Engineer: The target is a cupin domain-containing protein from a Gemmatimonadota bacterium: MDHPISTPQHLAKLVDYQDGSVVSRVLFRGPGGTITLFAFAEGQGLSEHTNPNDAVVQILDGEVSIRIAETIHHVEEGGVLHLPPSVPHALLEGAPFKMLLTLLKVPPRED

The starting nanobody, numbered sequentially like the target: QVQLQESGGGLVQAGGSLRLSCTVSGRTIGDLVIGWFRQAAGKGREFVAAMNVALGIAYHTDSVKGRFTISKDSAKNTMYLQMNSLKPEDTAVYYCAHGDGDLSFGRSSSYYNWGQGTQVTVSS

This is the structural model for those sequences.
């Protein structure tokens, strides 16, 4: 079982940019969710999409504009933003950036 | 051993639609990145779209944004590529492939196993 964060690490150094591409690296995967690092080269973003789970984006290097529904949020290095479940969102193209994405799988509510 | 099988290709007039399927055996798609690539006659393999299934994150190349949509059916362990507003330049053999969560989405070298391909032909 390979756990790249079983010893202390510097997050932004765990992933490198690749020209013209988006690179991902899974840091942790479990039944409660995932933690994934991304490096977006210049001009790279993510098209509008939805996810049924909560996600939290933390910007580790650079900056990015994130559209959630009709609102654009500019997130600087060190910034954090919640992506609500089932709401369309996109990461807009621009300058390079690195982010940590935490996906939280929430069990159904007991009523 | 992971195996991928494309289906759904065919001949369609410009402006029409097709849905390609990529059925995966040997692993659940929920742990995979599934990518679609295409190769026109005499040309290299071109990235079309990919999805990290666990994260629900989809990435489409610029020439297909707004026209093509990648989606999944986890119960059937199948990925789909819905192709709308088809153009003659979309004519190609379409391949699906898989990688894991450590990859460069648009680079074919990041994908481990490939299907045999399905032909899409768009007539004017």
């Amino acid at each position: 079982m390979d756990h790249p964060i079983s010893t202390p690490q510097h997050l932004a150094k765990l992933v490198d940019y690749q020209d013209g591409s988006v690179v991902s690296r899974v840091l942790f995967r479990g039944p409660g969710g995932t933690i994934t690092l991304f490096a977006f080269a210049e001009g790279q973003g993510l098209s509008e999409h939805t996810n049924p789970n909560d996600a939290v984006v933390q910007i580790l290097d650079g900056e990015v504009s994130i559209r959630i529904a009709e609102t654009i949020h500019h997130v600087e290095e060190g910034g954090v933003l919640h992506l609500p479940p089932s709401v369309p969102h996109a990461l807009l193209e621009g300058a390079p950036f690195k982010m940590l994405l935490t996906l939280l799988k929430v069990p159904p509510r007991e009523d | 051993q992971v195996q991928l099988q494309e289906s759904g290709g065919g001949l369609v007039q410009a402006g029409g639609s097709l849905r390609l399927s990529c059925t995966v055996s040997g692993r659940t798609i929920g742990d995979l990145v599934i990518g679609w690539f295409r190769q026109a006659a005499g040309k290299g393999r071109e990235f079309v779209a990919a999805m990290n299934v666990a994260l629900g994150i989809a990435y489409h190349t610029d020439s297909v944004k707004g026209r093509f949509t990648i989606s999944k059916d986890s119960a059937k362990n199948t990925m789909y590529l819905q192709m709308n507003s088809l153009k003659p330049e979309d004519t190609a053999v379409y391949y699906c492939a898989h990688g894991d969560g450590d990859l460069s989405f648009g680079r074919s070298s990041s994908y481990y196993n490939w299907g045999q391909g399905t032909q899409v032909t768009v007539s004017s």

Analyst: All structures and binding outcomes here are computed predictions, not measurements.

Engineer: Is the Gly30His, Phe105Gly variant predicted to bind less well than the starting design?

Analyst: Yes, less well, with no reliable pose. Binder Gly30, in CDR1, has no steady contact, whereas Phe105, in CDR3, rests on target Ser24 and pairs backbones with Val22. Losing that ring may be the cost, but the changes aren't separated. The start remains the running best.

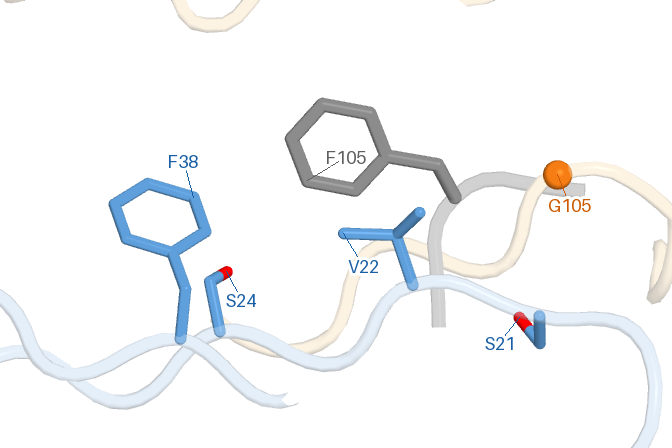
Phe105Gly overlaid on the earlier pose near target Val22, Ser24 and Phe38, with the old side chain gray, the new orange and target residues blue. Each close-up shows one of several predicted models, with close polar atoms joined by dashes; only those that persist from model to model count as bonds in the text.

Engineer: Do Gly101Gln and Leu103Gln together loosen the modelled hold?

Analyst: Yes, it weakens, and the placement becomes uncertain. Both original CDR3 residues hydrogen-bond to target Ser24 through their backbones. Glutamine retains those atoms, so the trouble may lie in loop shape.

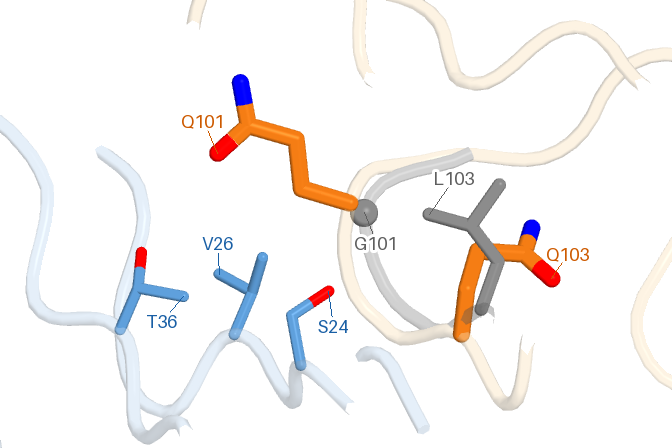
Gly101Gln and Leu103Gln near target Ser24, Val26 and Thr36.

Engineer: Characterise the effect of Asp102Ser.

Analyst: Neutral: predicted binding is about the same. In CDR3, serine keeps the aspartate's hydrogen bond to the backbone of target Val26 but loses its packing on Arg25, which therefore seems dispensable. The running best stays.

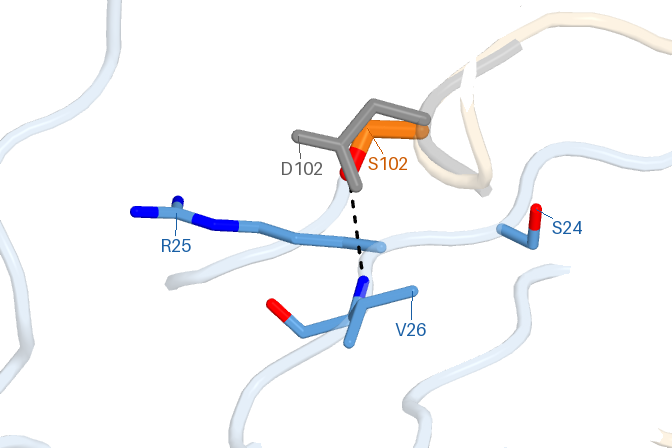
Asp102Ser beside target Ser24, Arg25 and Val26.

Engineer: Gly30Asp: keep or toss?

Analyst: Either, as computed binding barely moves, so glycine stays. Neither residue steadily touches the target. Elsewhere, binder Phe105 gains contact with target Val22, while binder Leu55 loses target Thr36.

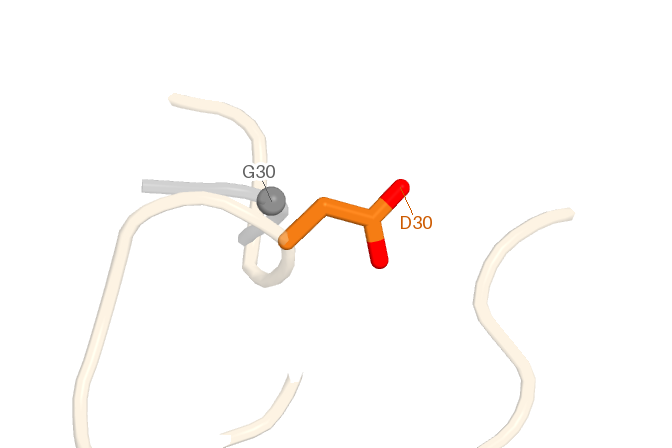
Gly30Asp, with no target residue close enough to draw.

Engineer: Is predicted binding better after Tyr59Glu, or not?

Analyst: Not. It's worse, with no convincing pose. This CDR2 tyrosine hydrogen-bonds to target Gln44. Glutamate is shorter and charged, and may be unable to stand in for it.

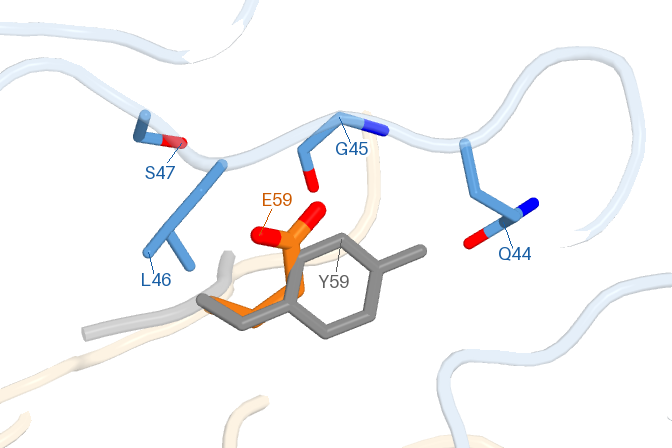
Tyr59Glu near target Gln44, Gly45, Leu46 and Ser47.

Engineer: Does Tyr59Glu with Gly101Asp give better affinity than the running best?

Analyst: No, poorer predicted affinity. The originals bond to target Gln44 and Ser24 respectively, and the variant has no dependable placement. Tyr59Glu already hurts alone, so all we learn of Gly101Asp is that it brings no rescue.

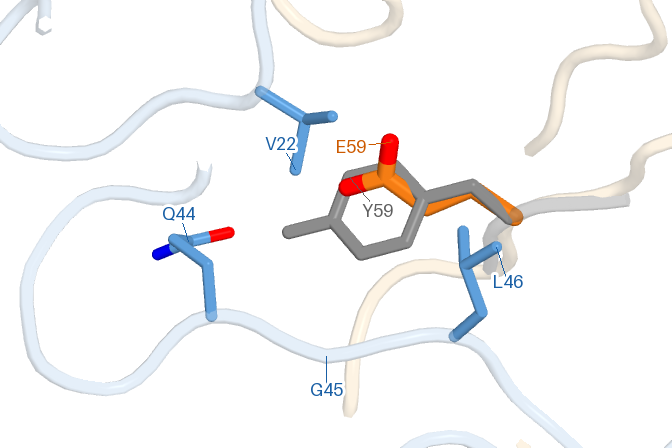
Tyr59Glu overlaid on the earlier pose near target Val22, Gln44 and Leu46.

Engineer: Does the Gly30Ser variant bind less well?

Analyst: No, about as well in the model, and it isn't carried forward. Serine also stays clear of the target. Binder Tyr59 picks up target Leu46 and binder Phe105 picks up Val22, to no evident benefit.

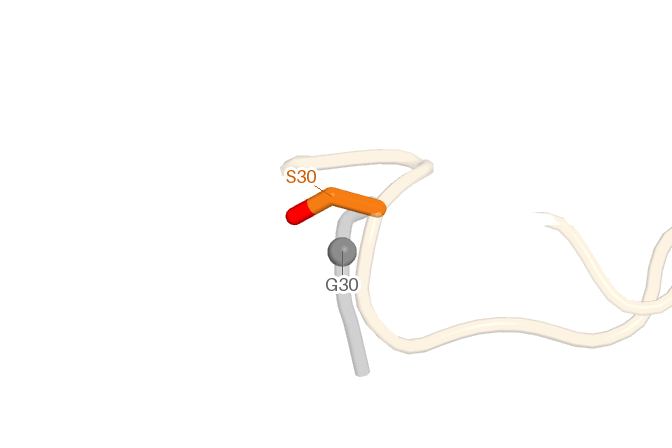
Gly30Ser, with no target residue within drawing range.

Engineer: Does Leu55Phe reduce the hold on the target?

Analyst: Yes, the predicted hold is reduced, and no clear pose emerges. This CDR2 leucine nestles against the target's Thr36, Phe38, Leu101 and Leu103, its backbone bonding to Asn51. A rigid ring is probably too bulky for that largely hydrophobic spot.

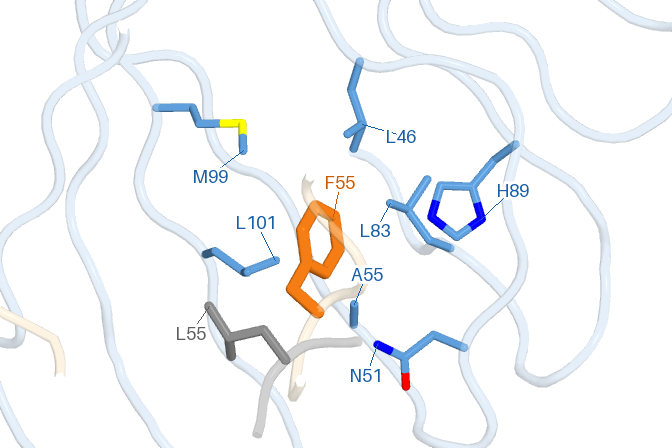
Leu55Phe among target Leu46, Asn51, His89, Met99 and Leu101.

Engineer: Characterise the effect of Tyr59Arg.

Analyst: Unfavourable: modelled binding suffers, and the pose is unresolved. Arginine could in principle replace tyrosine's hydrogen bond to target Gln44. Since both charges fare poorly here, the site may prefer an uncharged side chain.

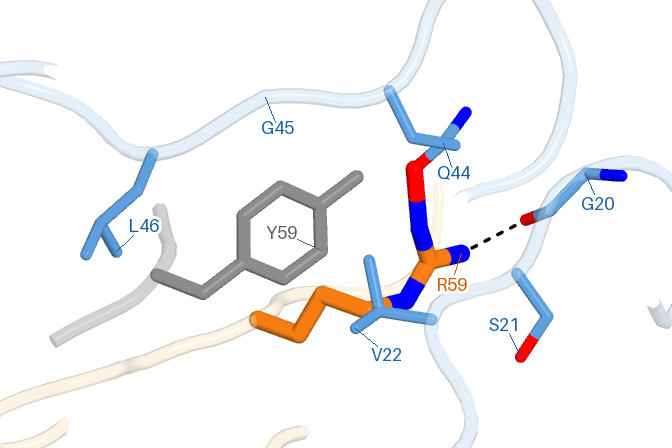
Tyr59Arg near target Gly20, Val22, Gln44 and Leu46.

Engineer: Ile57Val with Phe105Ile: keep or toss?

Analyst: Either. Predicted binding is much the same, so the running best stands. In CDR2, position 57 keeps target Leu46 and trades Phe38 for His49. Position 105 keeps its backbone pairing but packs on target Val22 instead of Ser24. Binder Tyr59 swaps its Gln44 bond for contact with Leu46, and binder Leu55 loses Thr36. Gains and losses may cancel.

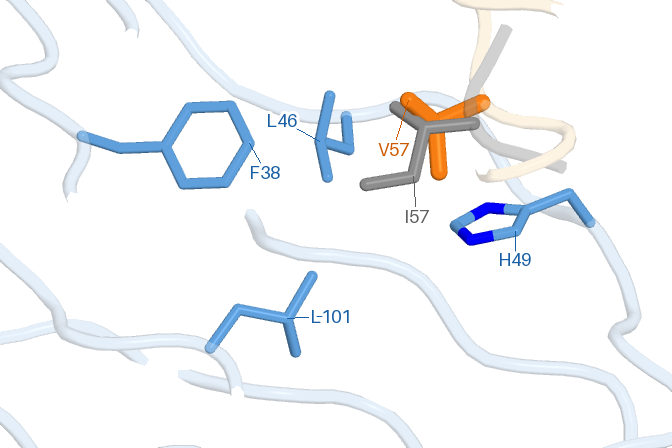
Ile57Val beside target Phe38, Leu46 and His49.

Engineer: Is binding better after Gly101Tyr and Arg107Gln?

Analyst: No, it's predicted to be worse, with no trustworthy pose. Binder Gly101 bonds to target Ser24, and Arg107, also in CDR3, to Gln18 and the backbone of Asp19. Crowding at 101 or shorter reach at 107 could be responsible.

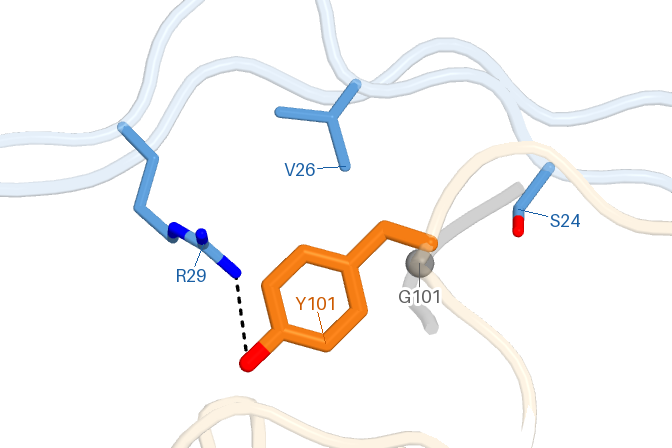
Gly101Tyr near target Ser24, Val26 and Arg29.

Engineer: Do Ile57Val and Ser104Met improve affinity?

Analyst: No, computed affinity is poorer and the placement unclear. Binder Ile57 packs on target Phe38 and Leu46, while Ser104, in CDR3, hydrogen-bonds to Ser21. Methionine lacks that hydroxyl and is the likelier suspect, since Val57 was tolerated earlier, though with a different partner.

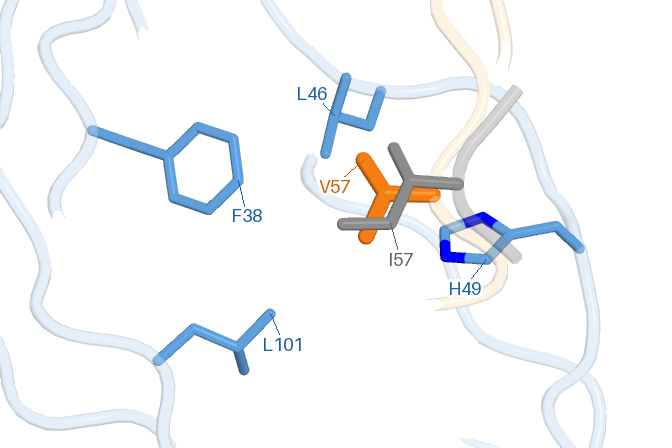
Ile57Val near target Phe38, Leu46, His49 and Leu101.

Engineer: Does the Leu103Thr variant bind less well?

Analyst: Yes, less well in the prediction, without a settled pose. Binder Leu103 pairs with target Ser24 backbone to backbone, which threonine could also do, so the contacts don't explain this.

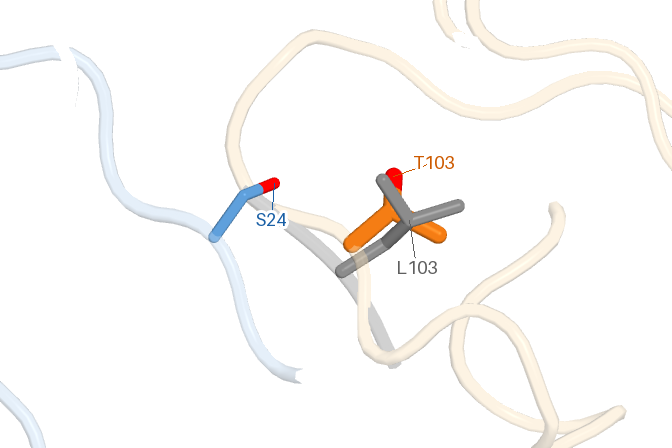
Leu103Thr beside target Ser24.

Engineer: Does Phe105Leu loosen the hold?

Analyst: Yes, the modelled hold weakens and the pose is in doubt. Leucine removes the ring lying on target Ser24, though it could still pair with Val22. Yet isoleucine was tolerated alongside Ile57Val, so shape or context may matter as well as size.

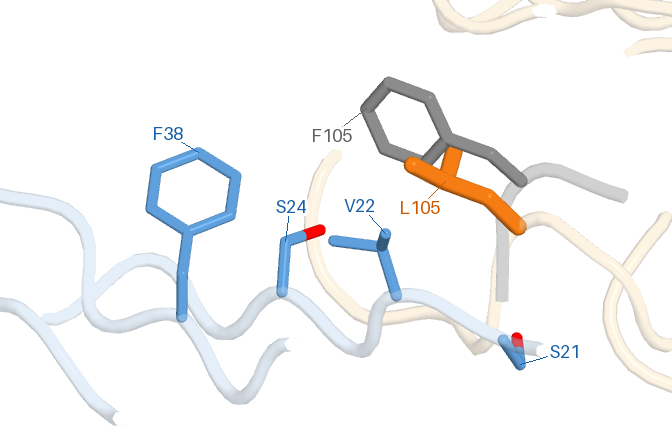
Phe105Leu near target Ser21, Val22, Ser24 and Phe38.

Engineer: Characterise the effect of Tyr59Val with Ser104His.

Analyst: Neutral: expected binding is about level, and neither is adopted. Valine gives up the bond to target Gln44 but touches Val22. Histidine keeps the Ser21 bond and adds packing on target Gln18 and Val23, while binder Phe105 gains Val22 and Phe38. The new packing may offset the lost bond.

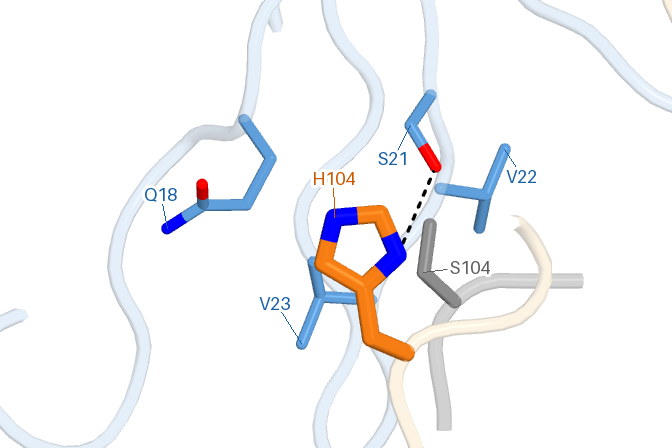
Ser104His among target Gln18, Ser21, Val22 and Val23.

Engineer: Ile57Val with Gly101Arg: keep or toss?

Analyst: Toss; predicted binding worsens, leaving no credible pose. The changes affect packing on target Phe38 and Leu46 and the residue bonded to Ser24. Every variant replacing binder Gly101 has fared worse, suggesting little room for a side chain, though each carried a second change.

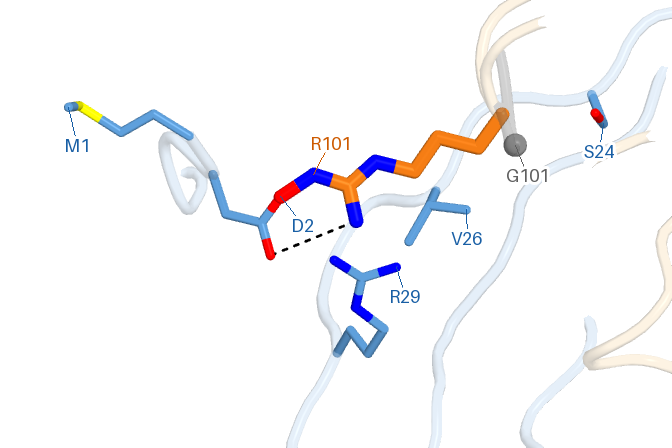
Gly101Arg near target Asp2, Ser24, Val26 and Arg29.

Engineer: Is binding better after Ala54Thr and Asp102Trp?

Analyst: No, it's computed to be worse, and the placement is unreliable. Binder Ala54, in CDR2, only grazes the target's Asn51 and Leu103. Tryptophan at 102 may disrupt the bond to target Val26 that aspartate and serine both make, but this step can't assign the blame.

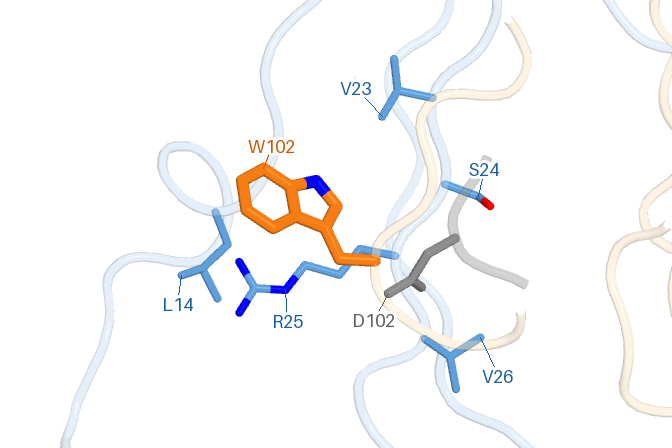
Asp102Trp near target Val23, Ser24, Arg25 and Val26.

Engineer: Does Phe105Trp give better affinity than the running best?

Analyst: Yes, far better predicted affinity, making it the new running best. Tryptophan preserves the backbone pairing with target Val22 and the packing on Ser24. It adds packing on Val22 and Phe38, plus a hydrogen bond to Ser24. Its broad ring and NH group seem to suit a strand surface that mixes hydrophobic side chains with a hydroxyl.

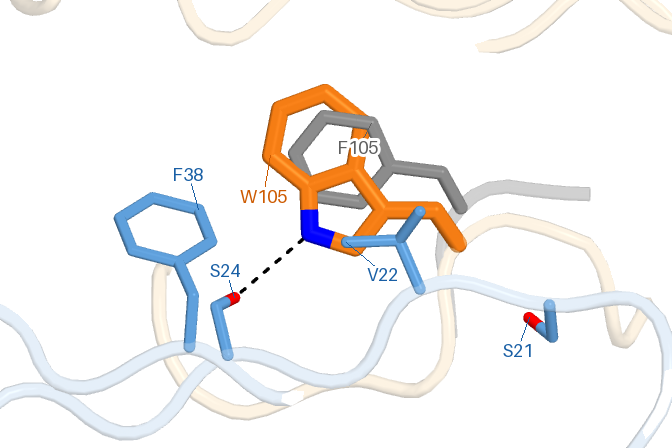
Phe105Trp among target Ser21, Val22, Ser24 and Phe38.

Engineer: With Ala54Glu and Ile57Phe added, does it bind less well?

Analyst: No, it's predicted to bind better, and both are kept. Where alanine made only glancing contact, Glu54 forms salt bridges with target Arg29 and Lys105, packs on that lysine and bonds to Asn51 through its backbone. Ile57 touches only target Leu46 in the running best, whereas Phe57 also reaches Phe38, His49, Met99 and Leu101. Complementary charge and fuller packing may both help, but neither is isolated.

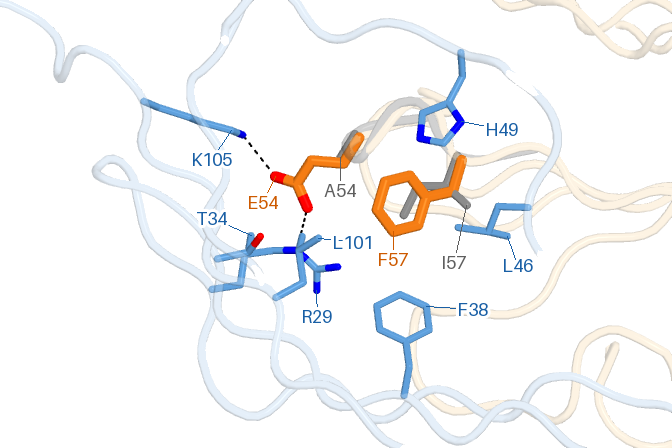
Ala54Glu and Ile57Phe with target Arg29, Phe38, Leu46, His49 and Lys105.

Engineer: Which design is best overall?

Analyst: The one with Ala54Glu, Ile57Phe and Phe105Trp, predicted to bind far better than the start, in a confidently modelled pose: QVQLQESGGGLVQAGGSLRLSCTVSGRTIGDLVIGWFRQAAGKGREFVAAMNVELGFAYHTDSVKGRFTISKDSAKNTMYLQMNSLKPEDTAVYYCAHGDGDLSWGRSSSYYNWGQGTQVTVSS

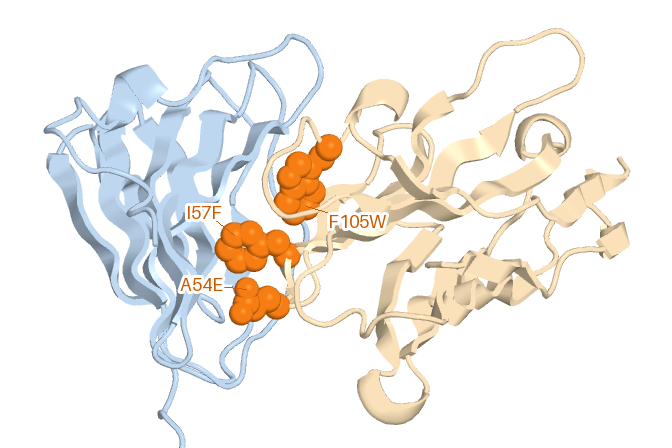
The whole final complex, target pale blue and binder pale orange, with the changed side chains as orange spheres.

Engineer: What does this target want from a binder?

Analyst: The predictions favour a CDR3 whose backbone runs along the target's Val22 to Ser24 strand, with Gly101 and Leu103 retained and, above all, tryptophan at 105. Hydrogen-bonding side chains at binder positions 102, 104 and 107 accompany that pairing.

In CDR2, they favour leucine at 55 and phenylalanine at 57 against the hydrophobic surface around target Phe38 and Leu101, paired with glutamate at 54 facing target Arg29 and Lys105. Tyrosine suits 59, beside target Gln44.

They disfavour a charge at binder position 59, phenylalanine at 55, threonine at 103, leucine at 105 and, less certainly, any side chain at 101. Position 30 appears to offer little.